Client: What is the target?

Consultant: A PepSY domain-containing protein from an Ignavibacteria bacterium. The site spans several strands, their neighbouring loops and a helical stretch near the N-terminus.

Client: Here are the sequences.

Target: MNSFFATFVVALFLFHQPLNAHLSSGHFLTDSTQSHLTSSSDNEITEAISITSLALEGKIIKAEKKFAKERTFWEVEVISPTGSTVELQVSTEEDKILAIIAEEGPFDYELIVADALKKFSEVRAQAESVSASKVLKWKLVESKSGMQYHFWMFTKGGAAQLKIDAVTGERIMKKSAKKKK

Starting minibinder: QKELSVEYIKKEFKNVKKQFKELKKNKDDDEDDDDIDFMLNTLLFMMKYYLQKFSDNKEELAKKLKKRLKKAKSDEQYMIYLLEVLDEYLKLQ

Computed backbone of the complex, before any changes:
Amino acid sequence: MNSFFATFVVALFLFHQPLNAHLSSGHFLTDSTQSHLTSSSDNEITEAISITSLALEGKIIKAEKKFAKERTFWEVEVISPTGSTVELQVSTEEDKILAIIAEEGPFDYELIVADALKKFSEVRAQAESVSASKVLKWKLVESKSGMQYHFWMFTKGGAAQLKIDAVTGERIMKKSAKKKK
Amino acid sequence: QKELSVEYIKKEFKNVKKQFKELKKNKDDDEDDDDIDFMLNTLLFMMKYYLQKFSDNKEELAKKLKKRLKKAKSDEQYMIYLLEVLDEYLKLQ
């Protein structure tokens, strides 16, 4: 399995930016832990780990500062209790989670991001029911209209993405023709 | 596993290329970012699967992608370069 290429290709997707964001940081290093840095960096990484631990039960195996789209964030990798890897992108500046990404199952965990958000387990079940397909990849992201769950699956009609509003639990569809005559 | 044949993957690459061309003709800025995101996810996921299952030249393709994609300054250019490399690679297969 050539995981480093596949990981590299998938990682570029996580930023929604091509090379500029990926190159500008100089932090595209696979070095997992930085040894102790200044007290300022120690405070930031501790805060990123704290935010992550509140959201998802598991073992944190990596925390790496990234720079993309003129923003800094911490890329934190968590091993779930069942052994799957989940990535969180945490802004210590904004004190919030920017994204959660899971590339491979099992997806038998729960997320505690905010009281207002629908539970991941329920939204995933909804997505699988609506699509009649197994979820293969998912993420939770902040969009212009708020937090959304995005699910990918393979259906008979091809690769598909299902988007669900994380607050209401309603499926998000492309804009209907509200401009009809 | 048998659901993702080489033919299925190649068809999906072509579907994404068609969708991208149609996106460039239609100028709905509100939906463009989401559509580009979906197309990129689809291409990247299918490429990962293709490389794992069918490719004998994984490292060569990876180097070509990395070199070409370093030049991209926007998501649109990223899509163009990604599709160009895939077109080249699939013709060699």
């Amino acid at each position: 399995m050539n995981s480093f290429f596949a990981t590299f290709v998938v990682a570029l997707f996580l930023f929604h930016q091509p090379l500029n964001a990926h190159l500008s940081s100089g932090h595209f290093l696979t070095d997992s832990t930085q040894s102790h840095l200044t007290s300022s960096s120690d405070n930031e990484i501790t805060e990123a780990i704290s935010i992550t631990s509140l959201a998802l039960e598991g073992k944190i195996i990596k925390a790496e500062k990234k720079f993309a789209k003129e923003r800094t964030f911490w890329e934190v990798e968590v091993i779930s209790p069942t052994g799957s890897t989940v990535e969180l992108q945490v802004s210590t500046e904004e004190d919030k989670i920017l994204a959660i990404i899971a590339e491979e199952g099992p997806f038998d965990y729960e997320l505690i991001v905010a009281d207002a958000l629908k539970k991941f387990s329920e939204v995933r079940a909804q997505a699988e029911s609506v699509s009649a397909s197994k979820v293969l990849k998912w993420k939770l992201v902040e969009s212009k209209s708020g937090m959304q769950y995005h699910f990918w699956m393979f259906t008979k009609g091809g690769a598909a993405q299902l988007k669900i509003d994380a607050v209401t639990g309603e499926r998000i569809m492309k804009k209907s023709a509200k401009k009809k005559k | 596993q048998k659901e993702l044949s080489v033919e299925y993957i190649k068809k999906e690459f072509k579907n994404v290329k068609k969708q991208f061309k149609e996106l460039k003709k239609n100028k709905d800025d509100d939906e463009d970012d989401d559509d580009i995101d979906f197309m990129l996810n689809t291409l990247l996921f299918m490429m990962k699967y293709y490389l794992q299952k069918f490719s004998d030249n994984k490292e060569e393709l990876a180097k070509k992608l990395k070199k070409r994609l370093k030049k991209a300054k926007s998501d649109e250019q990223y899509m163009i370069y990604l599709l160009e490399v895939l077109d080249e690679y699939l013709k060699l297969q």

Consultant: Every structure and outcome here is a computed prediction, not a laboratory measurement.

Client: The first mutant swaps T to L at position 42, in the binder's second helix, where T grazes target A159. How does it stack up against the start?

Consultant: Behind it in predicted binding, with no reliable pose. The larger leucine may not fit beside A159.

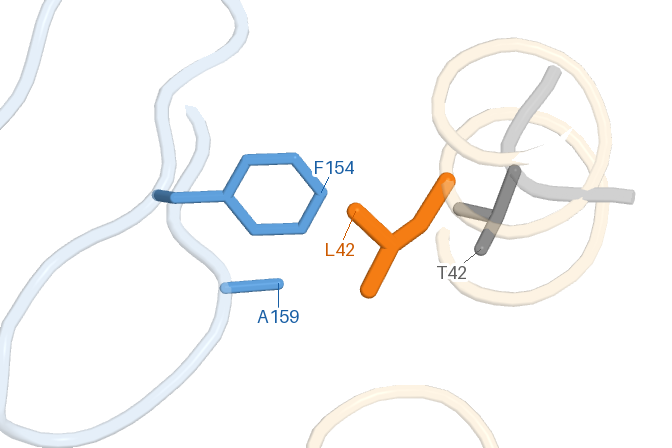
T to L at position 42 near target F154 and A159, with the old side chain gray, the new orange and target residues blue. Only one of the repeated predictions is pictured each time, with dashes for its possible hydrogen bonds; some don't hold up in repeat predictions, and the text doesn't count them.

Client: Take N to R at position 15, N to T at 41 and Y to L at 89. Only N41 has steady contacts, hydrogen-bonding to target K137 and packing against W152. Is this an improvement?

Consultant: Yes, a large predicted one, and it becomes the running best. R15 hydrogen-bonds to target A159's backbone, T41 keeps both partners and L89 stays uninvolved. As the pose moves, binder D37 gains a salt bridge to target K137, while binder E12 loses its packing against A159. Arginine's reach may help, but no swap can be credited alone.

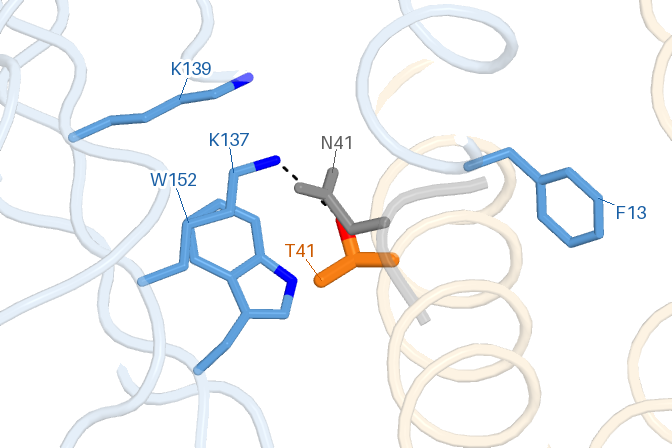
N to T at position 41, with target F13, K137, K139 and W152.

Client: Try L to T at position 4, E to D at 31 and F to L at 45. L4 rests on target F154, E31 pairs with K178, and F45 lies against L136, K137 and F154. Is the binder likely to be stickier?

Consultant: No, far less sticky in the prediction, with no dependable pose. Three contacting side chains shrink together, so the cause is unclear.

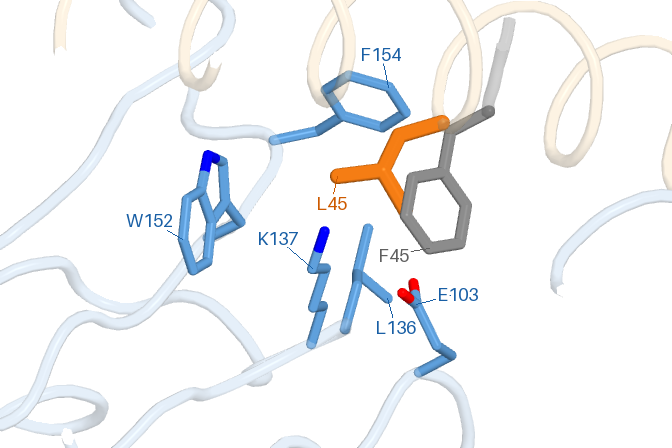
F to L at position 45, with target E103, L136, K137, W152 and F154.

Client: Binder F38 sits against target W152, A159, A160 and Q161. Does F to Y at position 38 weaken or strengthen binding?

Consultant: It weakens predicted binding. Tyrosine hydrogen-bonds to A159's backbone and keeps A160 and Q161, but the pose shifts and W152 is lost. Accommodating the hydroxyl seems to cost useful aromatic packing.

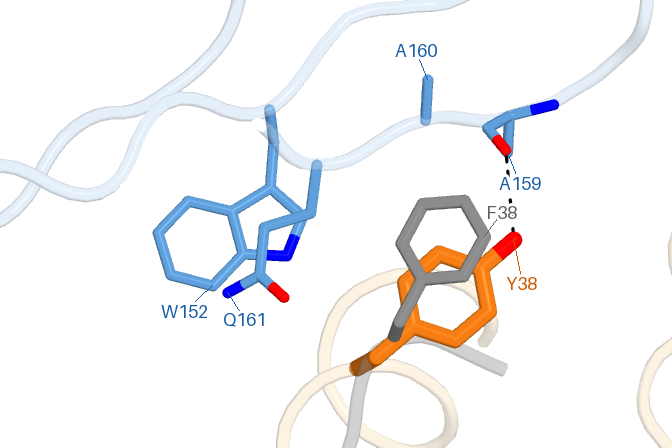
F to Y at position 38, with target W152, A159, A160 and Q161.

Client: Consider D to E at position 34, F to E at 38 and K to Q at 58. D34 pairs with target K163, F38 occupies that same patch, and K58 has no steady partner. How does this compare?

Consultant: Far behind the running best, as modelled, and no convincing pose emerges. Putting charge where a ring packed is a plausible cause, though not an isolated one.

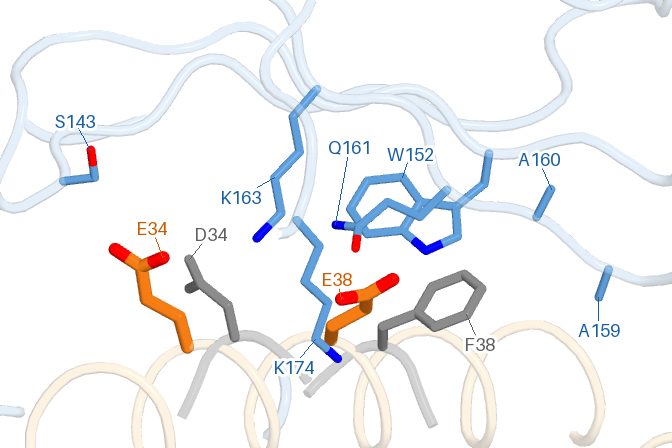
F to E at position 38 and D to E at 34, with target W152, A159, Q161 and K163.

Client: Are Y to H at position 8, F to Y at 38 and Q to F at 52 an improvement? Besides F38's patch, Y8 touches target F154 and G158 and hydrogen-bonds to T155's backbone; Q52 lacks steady contacts.

Consultant: No, a large predicted step backward, without a trustworthy pose. Y38 alone retains a pose, so the other swaps probably add damage, perhaps because histidine cannot match Y8's reach.

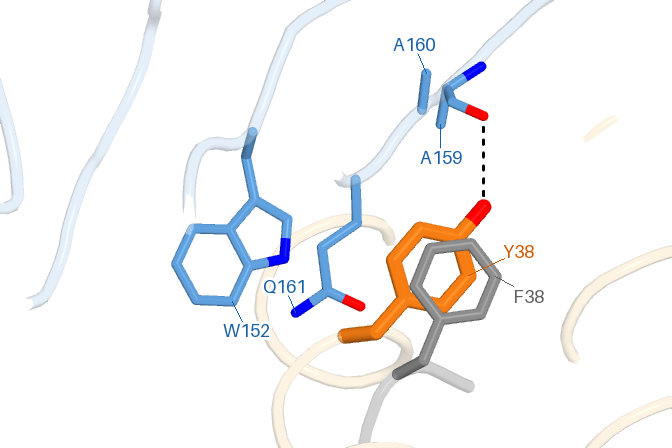
F to Y at position 38, with target W152, A159, A160 and Q161.

Client: Take F to T at position 38, A to F at 62 and K to I at 73. F38 has its usual partners, A62 no steady one, and K73 brushes target N2. Likely stickier?

Consultant: No, much less sticky by prediction, and the pose is uncertain. Threonine probably cannot fill the ring's space, though the other swaps may contribute.

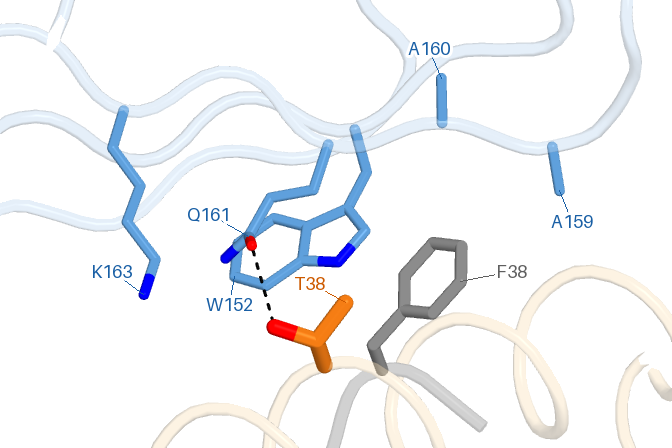
F to T at position 38, with target W152, A159, A160, Q161 and K163.

Client: D37 forms salt bridges with target K137 and K139, and M46 leans on F154. Do D to E at position 37 and M to L at 46 weaken or strengthen binding?

Consultant: They strengthen predicted binding, making this the running best. In an adjusted pose, E37 keeps K139, drops K137 and packs against target F5 and W152; L46 keeps F154. Glutamate's extra carbon or leucine's branched shape may fit better.

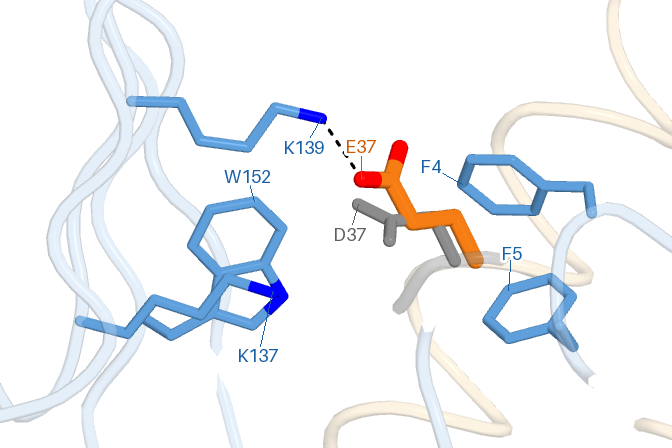
D to E at position 37, with target F4, F5, K137, K139 and W152.

Client: L4, in the binder's opening loop, touches target F154. How does L to Y at position 4 stack up?

Consultant: Roughly level in the prediction, so L4 stays. Tyrosine keeps the packing and hydrogen-bonds to F154's backbone, but the pose moves and binder E37 loses target F5. The effects may cancel.

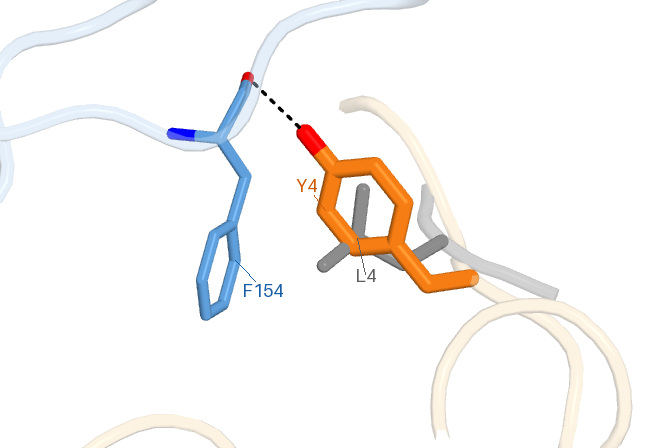
L to Y at position 4, with target F154.

Client: L46 also meets target F154. Is L to N at position 46 an improvement?

Consultant: No, a big predicted setback, with no reliable pose. Methionine and leucine both pack here, suggesting that the ring needs a nonpolar neighbour.

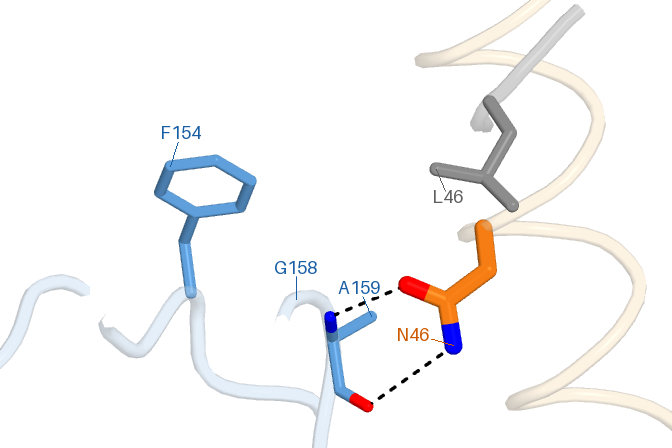
L to N at position 46, with target F154, G158 and A159.

Client: E37 pairs with target K139 and touches F5 and W152. Is E to Q at position 37 likely to make the binder stickier?

Consultant: No, predicted to be less sticky. The pose shifts, and glutamine only skims target L14. It is about glutamate's size, so the missing negative charge probably matters.

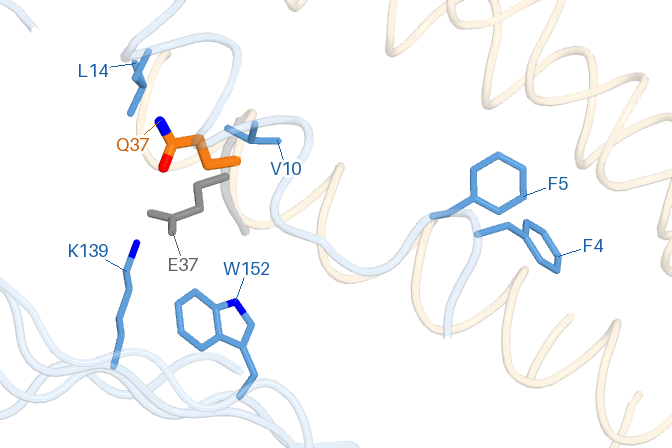
E to Q at position 37, with target F5, L14, K139 and W152.

Client: Try L to Q at position 4, E to D at 12 and D to H at 75. L4 touches target F154; E12 meets G158 and hydrogen-bonds to A159's backbone; D75 hydrogen-bonds to S3 and touches F5. Weaker or stronger?

Consultant: Much weaker, as computed, with no dependable pose. A polar residue beside F154 or a shorter reach toward A159 could be responsible, as could the histidine.

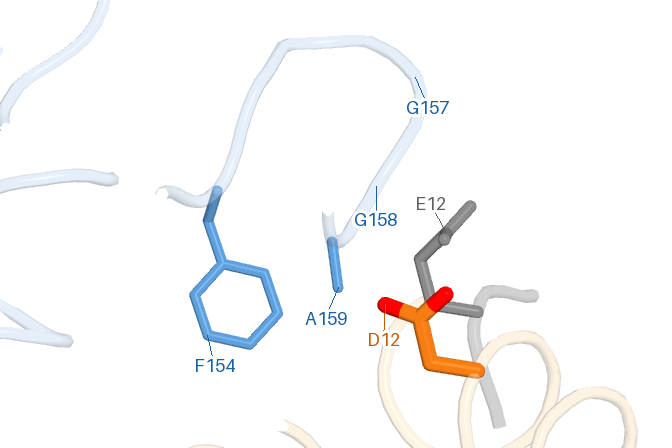
E to D at position 12, with target F154, G157, G158 and A159.

Client: Consider K to R at position 14, L to I at 44 and L to V at 69. K14 has no steady partner, L44 contacts target F8 and V9, and L69 contacts V9. How does this compare?

Consultant: Behind the running best in predicted binding. R14 stays uninvolved, I44 touches target V9 and L12, and V69 only grazes V10 and F13. Branching nearer the backbone may suit this greasy helix less well.

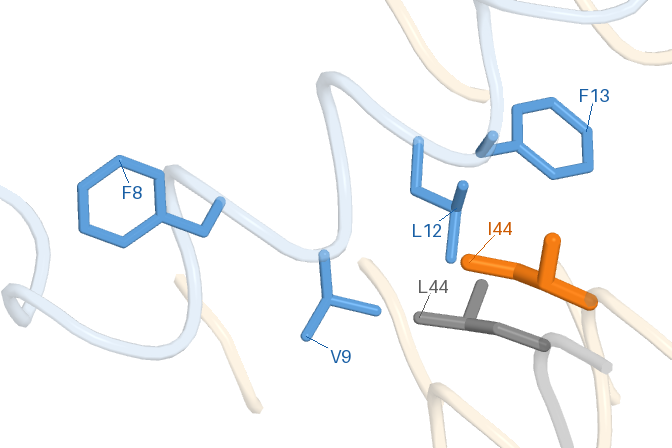
L to I at position 44, with target F8, V9, L12 and F13.

Client: Q52, in the binder's second helix, has no steady target contact. Is Q to Y at position 52 an improvement?

Consultant: No, it is predicted to be on par, so Q52 stays. The pose shifts, but tyrosine finds no lasting partner either.

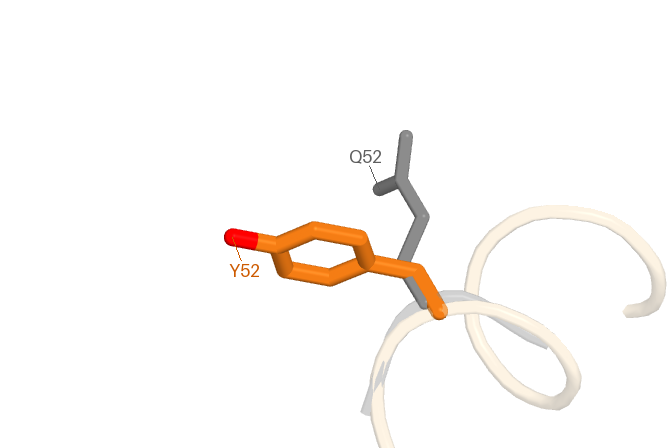
Q to Y at position 52, with the old binder overlaid on the new pose and no target residue close enough to draw.

Client: F45 lies against target L136, K137 and F154. Is F to L at position 45, alone, likely to make the binder stickier?

Consultant: Yes, stickier by prediction, and it becomes the running best. Leucine keeps L136 and F154. Binder T41 gains packing against target K137, and binder K48 against E104, though E37 loses F5. The smaller side chain may let the helix settle. Its earlier setback probably reflects the accompanying swaps or the different background.

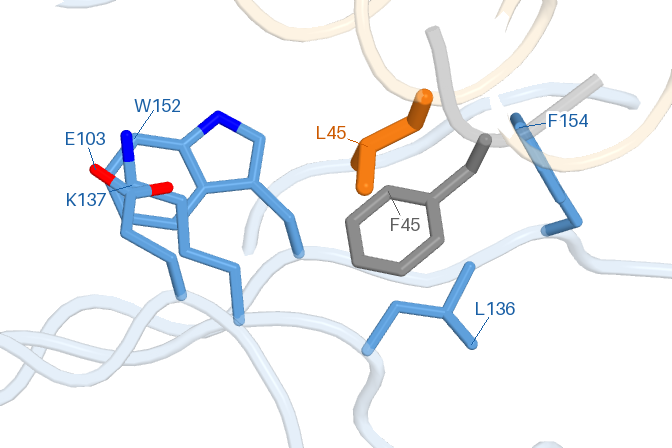
F to L at position 45, with target E103, L136, K137, W152 and F154.

Client: Take K to L at position 2, K to R at 48 and K to S at 71. Only K48 has a steady partner, packing and forming a salt bridge with target E104. Weaker or stronger?

Consultant: Neither; predicted binding holds steady, so the lysines stay. In a shifted pose, L2 meets target F154, T155 and K156, R48 keeps E104 and hydrogen-bonds to E103's backbone, and S71 stays uninvolved. The contacts don't explain why nothing is gained.

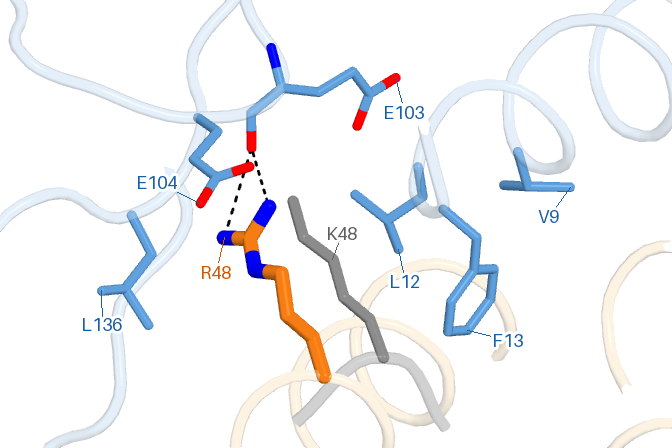
K to R at position 48, with target E103, E104 and L136.

Client: K27, in a binder loop, has no steady target contact. How does K to P at position 27 stack up?

Consultant: Roughly level, as modelled, so K27 stays. The pose moves, but proline also lacks a partner, and the loop seems to tolerate it.

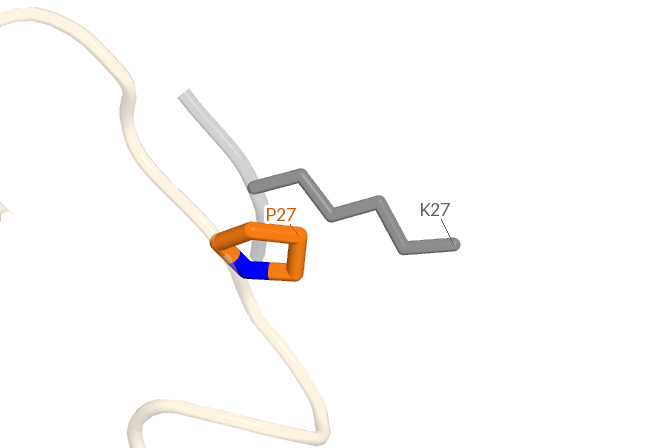
K to P at position 27, with no target residue close enough to draw.

Client: Which design is best overall?

Consultant: The one carrying R15, E37, T41, L45, L46 and L89. Its modelled interface is confident, and its predicted binding is far better than the start's.

Its sequence: QKELSVEYIKKEFKRVKKQFKELKKNKDDDEDDDDIEFMLTTLLLLMKYYLQKFSDNKEELAKKLKKRLKKAKSDEQYMIYLLEVLDELLKLQ

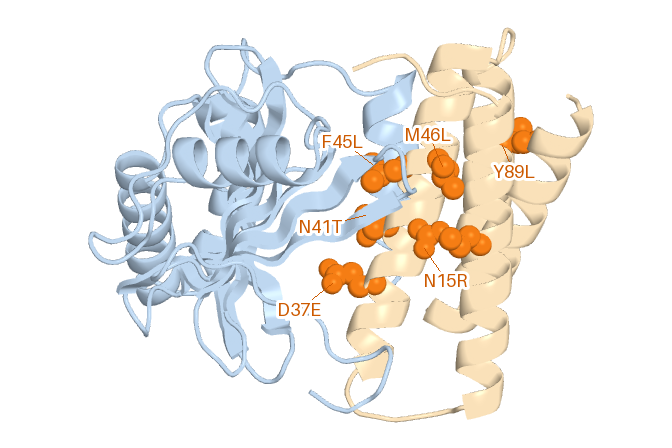
The final complex, with the target pale blue, the binder pale orange and side chains differing from the start as orange spheres.

Client: What does this target want from a binder?

Consultant: The predictions favor a nonpolar centre, carried mainly by the binder's second helix: F38 against target W152 and A159 through Q161, L45 and L46 against F154, and L44 against V9. Small T41 and T42 fit alongside, and position 4 accepts leucine or tyrosine.

Around that centre, they favor complementary charges: binder E37, D34 and D35 facing target K139, K163 and K174, and binder K48 facing E104. Binder Y8, E12 and R15 supply hydrogen bonds to the target backbone at T155, G158 and A159, though none is tested alone.

They argue against replacing F38, even with tyrosine, enlarging T42 to leucine, making position 46 polar or neutralizing position 37. An added hydrogen bond is no guarantee of better predicted binding, especially when it costs packing.